Biochemist: The target is dihydrodipicolinate synthase from Coemansia.

Target sequence: MECIYHEQRSPQIRYKSWTKRELSKYTGSDNGPILIAVKGKVYDVSLGRGFYGTGCAYNVFAGRDASRLLATQSFDDGMTEAELDAPIDSLQDLTDEDLESLDAYVGLFTVKYQCVGDLIED

Starting minibinder: DFERLKKMVNRLDPNNPLVRALKRAIKWAEKLDKEFPGTTLLFIEDMIETDAQIDEEIAKAVASQ

Backbone model:
Amino acid sequence: MECIYHEQRSPQIRYKSWTKRELSKYTGSDNGPILIAVKGKVYDVSLGRGFYGTGCAYNVFAGRDASRLLATQSFDDGMTEAELDAPIDSLQDLTDEDLESLDAYVGLFTVKYQCVGDLIED
Amino acid sequence: DFERLKKMVNRLDPNNPLVRALKRAIKWAEKLDKEFPGTTLLFIEDMIETDAQIDEEIAKAVASQ
């Protein structure tokens, strides 16, 4: 019984397509799941709660498309309704340097965390 | 500590875009350490440990000594 009782609460997140507004519900509040979108892919980063959880250094990315913030290595003041209402960030203005940084973070997320779907428009 | 990480990364190939990105990530994490002590250092250490391409670059630099 103990062997089969390995807690796999992380499988509660089914692979699917995500809108930004759907994603926004998964900020790690109440010790819940933490999802982050990076370059069009959505990752379950709940195993990284020490980084992305409530009150942690990188929580500003939780429940969001973090691509621009990661690429430009910046924080903002958090999620806004304007962001949720806007189209997915095209990232067309990123510099080559920004893209190098973004690609490094994509590599990290791809290796460390389970991809649980794609980011889509409403 | 961040000084050790900076010294290590400065010995890596600067023409490798991943090395350049790592240098920028270390600089960013150091800035954030003031507000979130220890966490951003762990984040960088975890990134280094996780990324096989970074591990390969480190191995090349060690082998050349």

Structural biologist: All structures and binding changes here are computed predictions, not measurements.

Biochemist: The first variant combines R20D and L42W. The binder's R20, in helix 2, forms a salt bridge with target E100, while its L42, in helix 3, just grazes target F51. True or false: the pair boosts predicted affinity.

Structural biologist: False; predicted affinity falls sharply, and no reliable bound structure emerges. Aspartate would face E100 with a like charge, and tryptophan may be too bulky, but their effects cannot be separated. We keep the starting design.

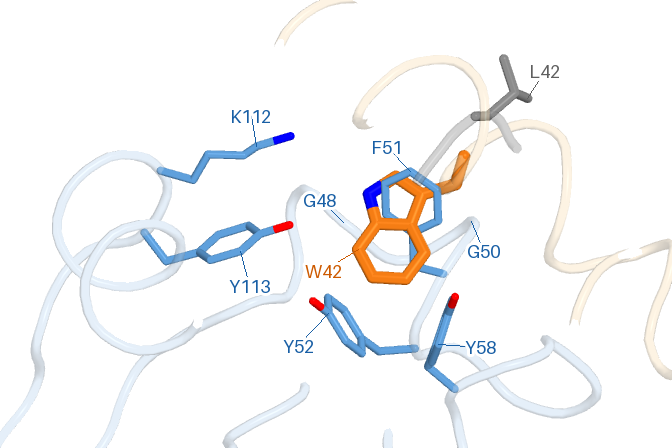
L42W laid onto the earlier pose near target F51, Y52 and Y58, with the old side chain gray, the new one orange and target residues blue. Dashes in these pictures mark polar contacts in a single prediction; some don't hold up in repeat predictions, and the text doesn't count them.

Biochemist: The binder's F36 sits in the loop between helices 2 and 3, against target A57. Is the F36D variant a weaker or stronger partner?

Structural biologist: Much weaker, the predictions suggest. D36 still reaches A57, and binder L32 gains contact with target Y58. A small charged group is probably a poor replacement for a broad ring against nonpolar alanine.

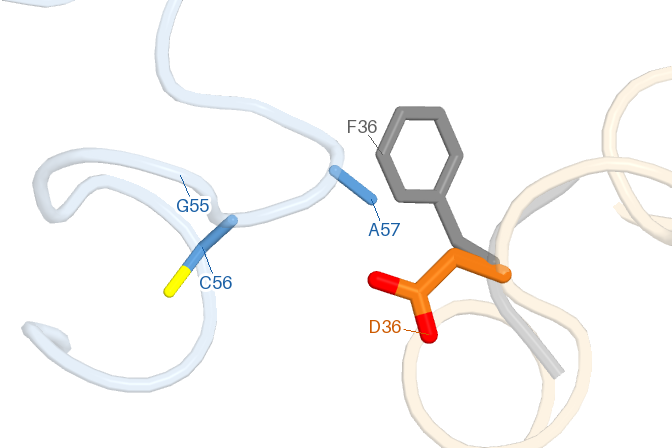
F36D beside target G55, C56 and A57.

Biochemist: The binder's L18, in helix 2, rests against target A104. How would you characterise the outcome of L18D?

Structural biologist: Improved predicted binding, making this the best design so far. D18 has no lasting contact with the target, and binder M47 loses target L108, so the contacts don't explain the gain. Aspartate can stabilise the start of a helix, though that explanation is speculative.

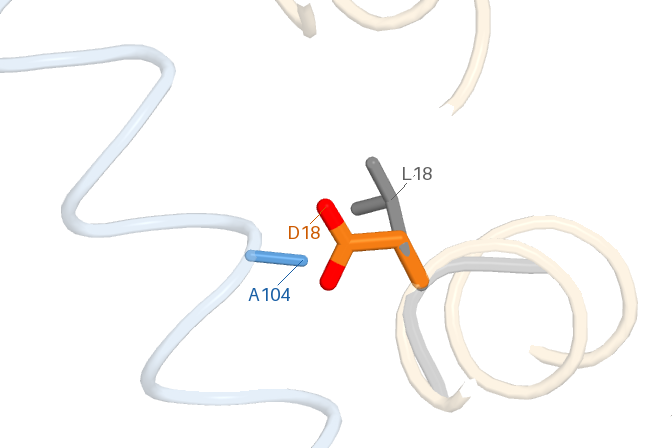
L18D near target A104.

Biochemist: With D18 in place, consider R24Q plus F43V. The binder's R24, in helix 2, hydrogen-bonds to target Q73, E97 and S101 and forms salt bridges with E97 and E100. Its F43, in helix 3, nestles among target F51, Y52, Y58, Y105 and L108. Could these substitutions give a tighter hold?

Structural biologist: No, the predicted hold is far looser, and the binder cannot be placed with confidence. Glutamine lacks the charge to pair with glutamates, and valine would underfill the aromatic pocket. Either or both could be responsible.

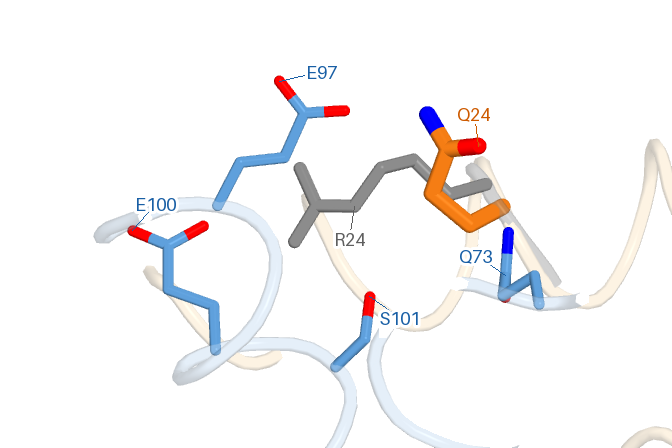
R24Q laid onto the earlier pose, with target Q73, E97, E100 and S101.

Biochemist: In the best design so far, binder F36 touches target C56 and A57. Will F36Y let the binder engage more strongly?

Structural biologist: No, about as strongly in the model, so F36 stays. Tyrosine keeps both neighbours. Set beside the aspartate result, this suggests that the ring matters and an added hydroxyl is merely tolerated.

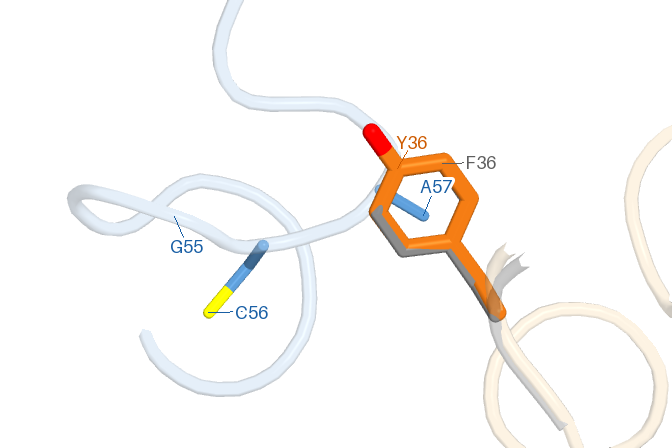
F36Y alongside target G55, C56 and A57.

Biochemist: The binder's T50, in helix 3, lies against target L108 and V111. True or false: T50A raises affinity.

Structural biologist: False; computed affinity stays level, and T50 is retained. Alanine touches the same residues, so a small nonpolar surface seems sufficient and threonine's hydroxyl dispensable.

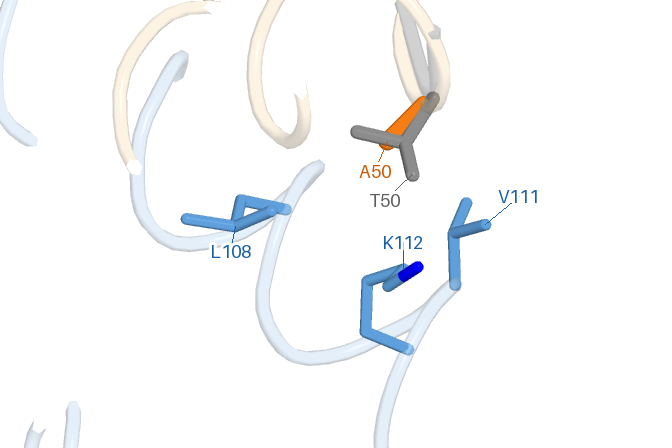
T50A with target L108, V111 and K112.

Biochemist: Next is A25P with F43K. The binder's A25, in helix 2, hydrogen-bonds through its backbone to target Q73, and its F43 occupies the aromatic pocket. Is this a weaker or stronger partner?

Structural biologist: Far weaker by prediction, with no trustworthy binding arrangement. Proline lacks a backbone amide hydrogen and tends to kink helices, while lysine would bring a charge into a greasy pocket. Both are plausible causes, and neither is isolated.

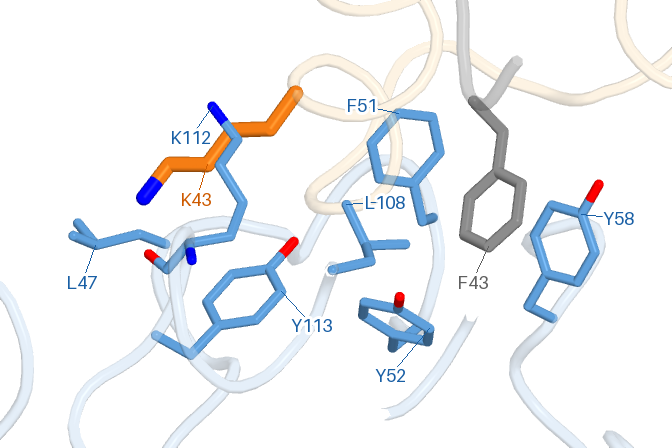
F43K laid onto the earlier pose among target F51, Y52, Y58 and L108.

Biochemist: Now A25L alone, at that same binder alanine whose backbone bonds to target Q73. What is the binding outcome?

Structural biologist: Impaired binding is predicted. L25 keeps the hydrogen bond and reaches target Y105, and binder M47 regains L108. However, the binder's W28, T40 and F43 lose target Y105, Y58 and Y52, respectively. The larger side chain probably nudges its neighbours out of position.

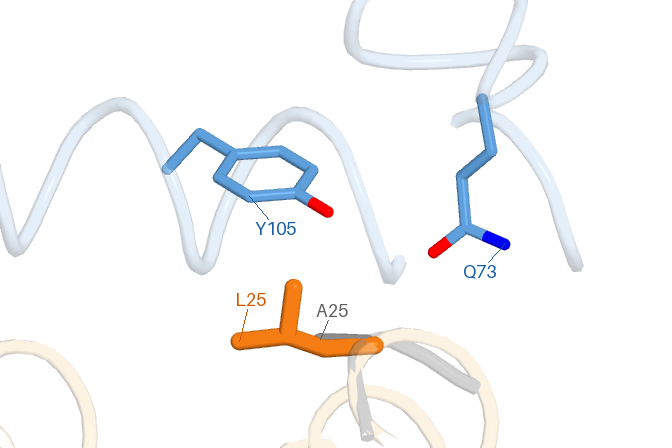
A25L next to target Q73 and Y105.

Biochemist: Could F36V, replacing the binder's loop ring against target C56 and A57, tighten the hold?

Structural biologist: No, the modelled hold is much looser. Valine only brushes A57. Binder W28 picks up target Y58 and L70, but binder R24 loses its backbone hydrogen bond with Q73. Being hydrophobic seems insufficient here: phenylalanine and tyrosine presumably offer a reach and flat face that valine and aspartate lack.

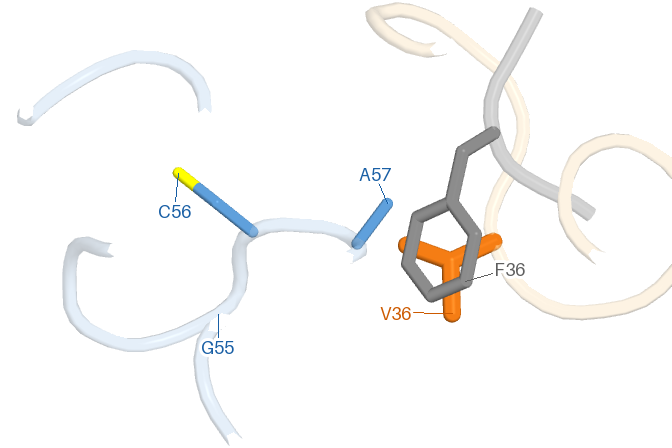
F36V near target G55, C56 and A57.

Biochemist: Take D1G with D51Y. Neither the binder's N-terminal D1 nor its D51, in helix 3, touches the target consistently. Will the pair make it engage more strongly?

Structural biologist: Yes, more strongly according to the predictions, and this becomes the best design so far. G1 stays out of contact, but Y51 lies over target A104 and G107 and hydrogen-bonds to the A104 backbone. Those small residues leave room for a ring. The binder's R20, M47 and I54 add contacts with target E100, L108 and V111, although its hydrogen bonds from R24 to the E97 backbone and from A25 to Q73 disappear, as does T39's contact with target F51. Tyrosine is the likelier contributor, but the substitutions are not tested separately.

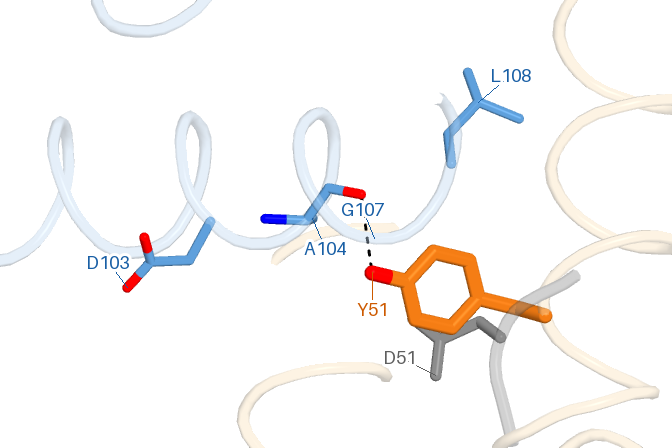
D51Y with target D103, A104, G107 and L108.

Biochemist: On that background comes T40I with Y51A, both in helix 3. The binder's T40 touches target Y58, and its Y51 covers target A104 and G107. True or false: affinity goes up.

Structural biologist: False; it is predicted to drop steeply. I40 still meets Y58, whereas A51 merely skims target L108. Amid other shifts, binder W28 loses target Y105. Removing the tyrosine's ring and hydrogen bond is a likely cause, though T40I may share the blame.

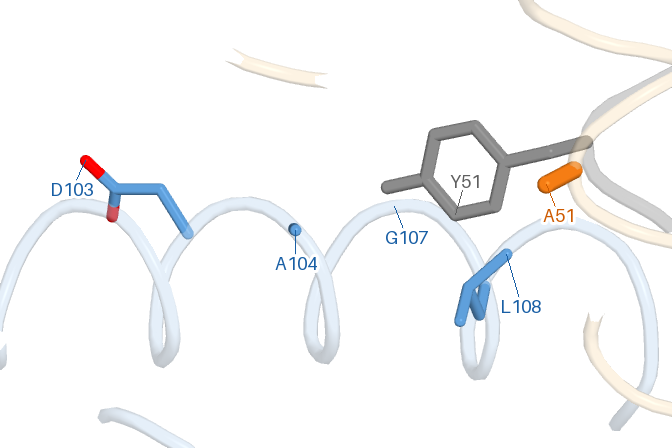
Y51A near target A104, G107 and L108.

Biochemist: The binder's I54, further along helix 3, leans on target V111. Is I54A a weaker or stronger partner?

Structural biologist: Weaker, it appears from the model. Alanine makes no persistent contact. The binder's R24 and A25 regain polar links, but its W28 loses target Y105 and its F43 loses Y52 and L108. Isoleucine's nonpolar reach to V111 may help seat the whole helix.

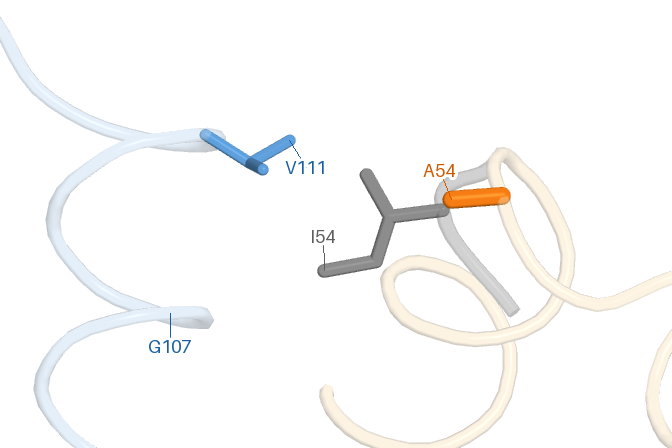
I54A beside target G107 and V111.

Biochemist: The binder's L42, in helix 3, now rests against target F51. How would you characterise L42Q?

Structural biologist: Essentially unchanged predicted binding, so L42 remains. Glutamine also lies against F51. This is probably an edge position, where a polar tip can stay in water.

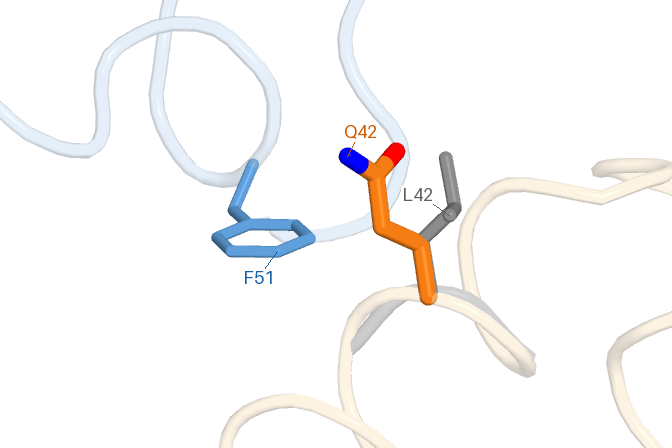
L42Q next to target F51.

Biochemist: The binder's W28, in helix 2, contacts target Q73, S74, F75 and Y105 and hydrogen-bonds to the Q73 backbone. Could W28E give a tighter hold?

Structural biologist: No, a far looser one is expected. Glutamate touches only Q73. Binder R24 also loses its backbone bond with Q73 and its salt bridge to target E100, and binder R20 loosens against E100. Glutamate probably cannot replace the indole's broad surface or its hydrogen-bond donor, and its charge suits aromatic neighbours poorly.

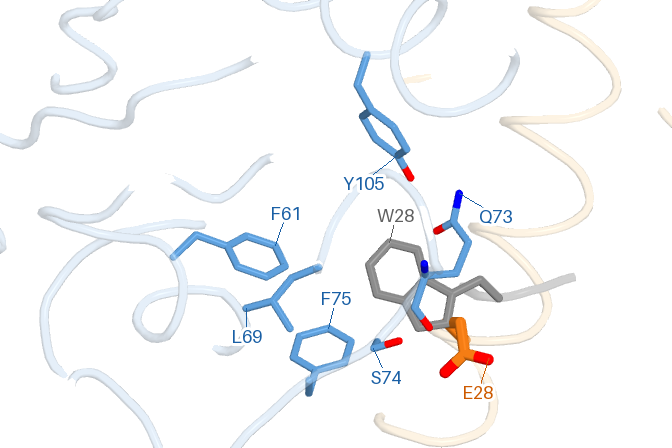
W28E among target Q73, S74, F75 and Y105.

Biochemist: Now R24Q with Y51F. The binder's R24 touches target E97, hydrogen-bonds to Q73 and S101 and pairs with E100. Its Y51 lies over target A104 and G107, bonded to the A104 backbone. Will this variant engage more strongly?

Structural biologist: No, less strongly in the predictions. Q24 makes only glancing contact with Q73 and E97. The binder's new F51 touches target A104 and L108 but has no hydroxyl for the hydrogen bond. Binder W28 also loses Y105 and its bond to Q73. Lost polar interactions probably explain the decline, though I cannot divide it between the substitutions.

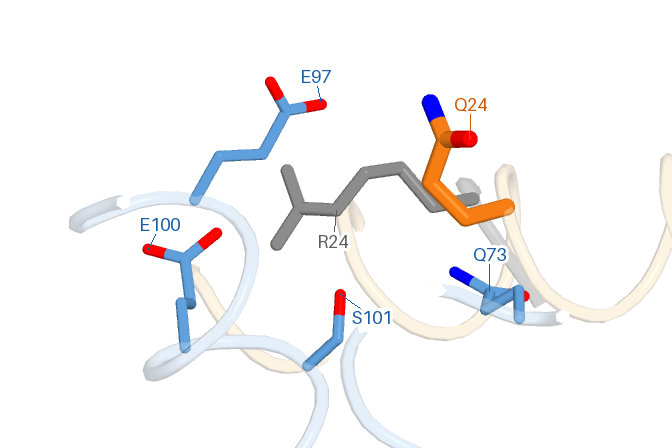
R24Q with target Q73, E97, E100 and S101.

Biochemist: Consider W28S, replacing the binder tryptophan that spans target Q73, S74, F75 and Y105. True or false: this boosts affinity.

Structural biologist: False; modelled affinity goes down, though less severely than with glutamate. Serine reaches only Q73, and binder R24 trades its salt bridge with target E100 for one with E97. Both replacements give up the large ring, and serine may cost less because it adds no charge.

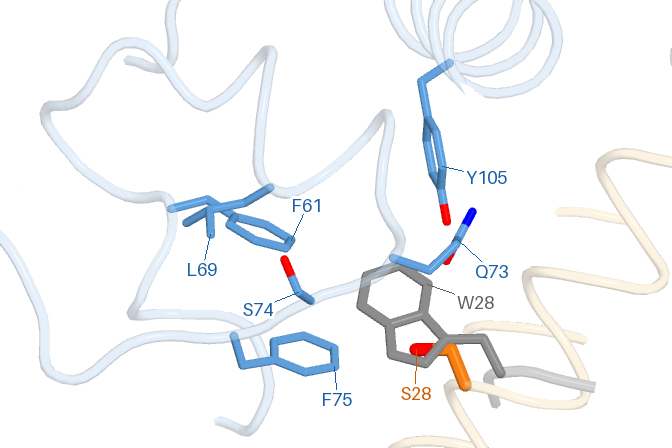
W28S among target Q73, S74, F75 and Y105.

Biochemist: The binder's P17, in helix 2, touches target E100. Is P17R a weaker or stronger partner?

Structural biologist: Apparently neither, by prediction, so P17 stays. Arginine keeps the E100 contact and adds a salt bridge to target D103. Exposed charge pairs often gain little because water competes for both partners, which may be the case here.

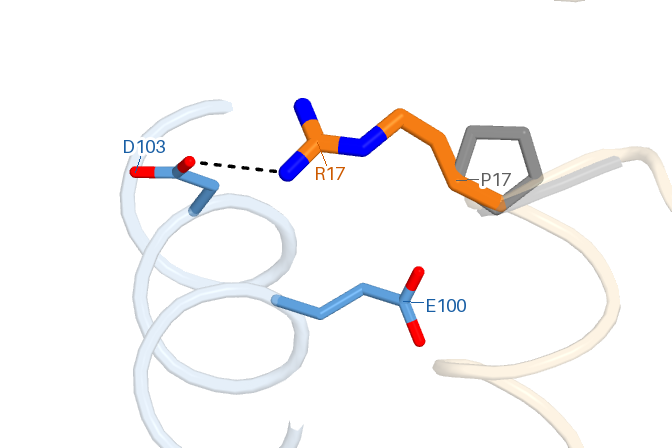
P17R with target E100 and D103.

Biochemist: Which design is best overall?

Structural biologist: The one carrying D1G, L18D and D51Y. Its predicted binding is far better than the starting design's, and its interface is modelled with confidence.

Final sequence: GFERLKKMVNRLDPNNPDVRALKRAIKWAEKLDKEFPGTTLLFIEDMIETYAQIDEEIAKAVASQ

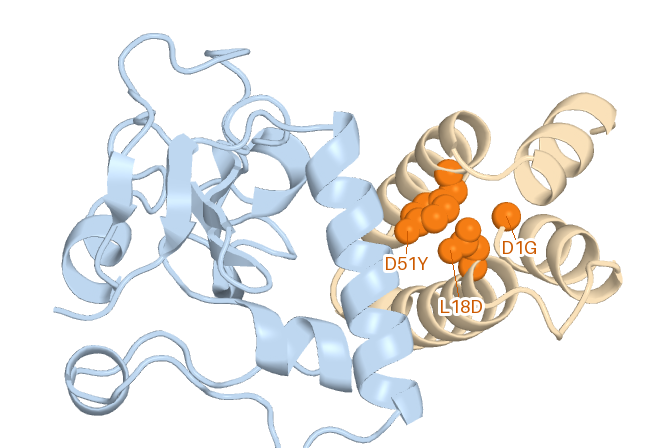
The final complex, with the target pale blue, the binder pale orange and side chains that differ from the start as orange spheres.

Biochemist: What does this target want from a binder?

Structural biologist: The predictions favor well-placed aromatic rings. The clearest cases are binder W28, against target Q73 to F75 and Y105, and phenylalanine or tyrosine at binder position 36, beside target A57. They also favor binder F43 in the pocket of target F51, Y52, Y58, Y105 and L108, and binder Y51 over target A104 and G107, although those positions change only alongside others.

Around the rings, they favor a sizeable nonpolar residue at binder position 54, a small one at 25 and aspartate over leucine at 18. The binder's R20 and R24 complement target E100 and E97, again on evidence from paired substitutions. Binder D46 pairs with target K112 and binder M47 meets Y105 and L108, but neither is varied. Binder positions 17, 42 and 50 tolerate arginine, glutamine and alanine, respectively.

The predictions argue against shrinking the rings or replacing them with charges, crowding position 25, and removing positive charge opposite the target's glutamates.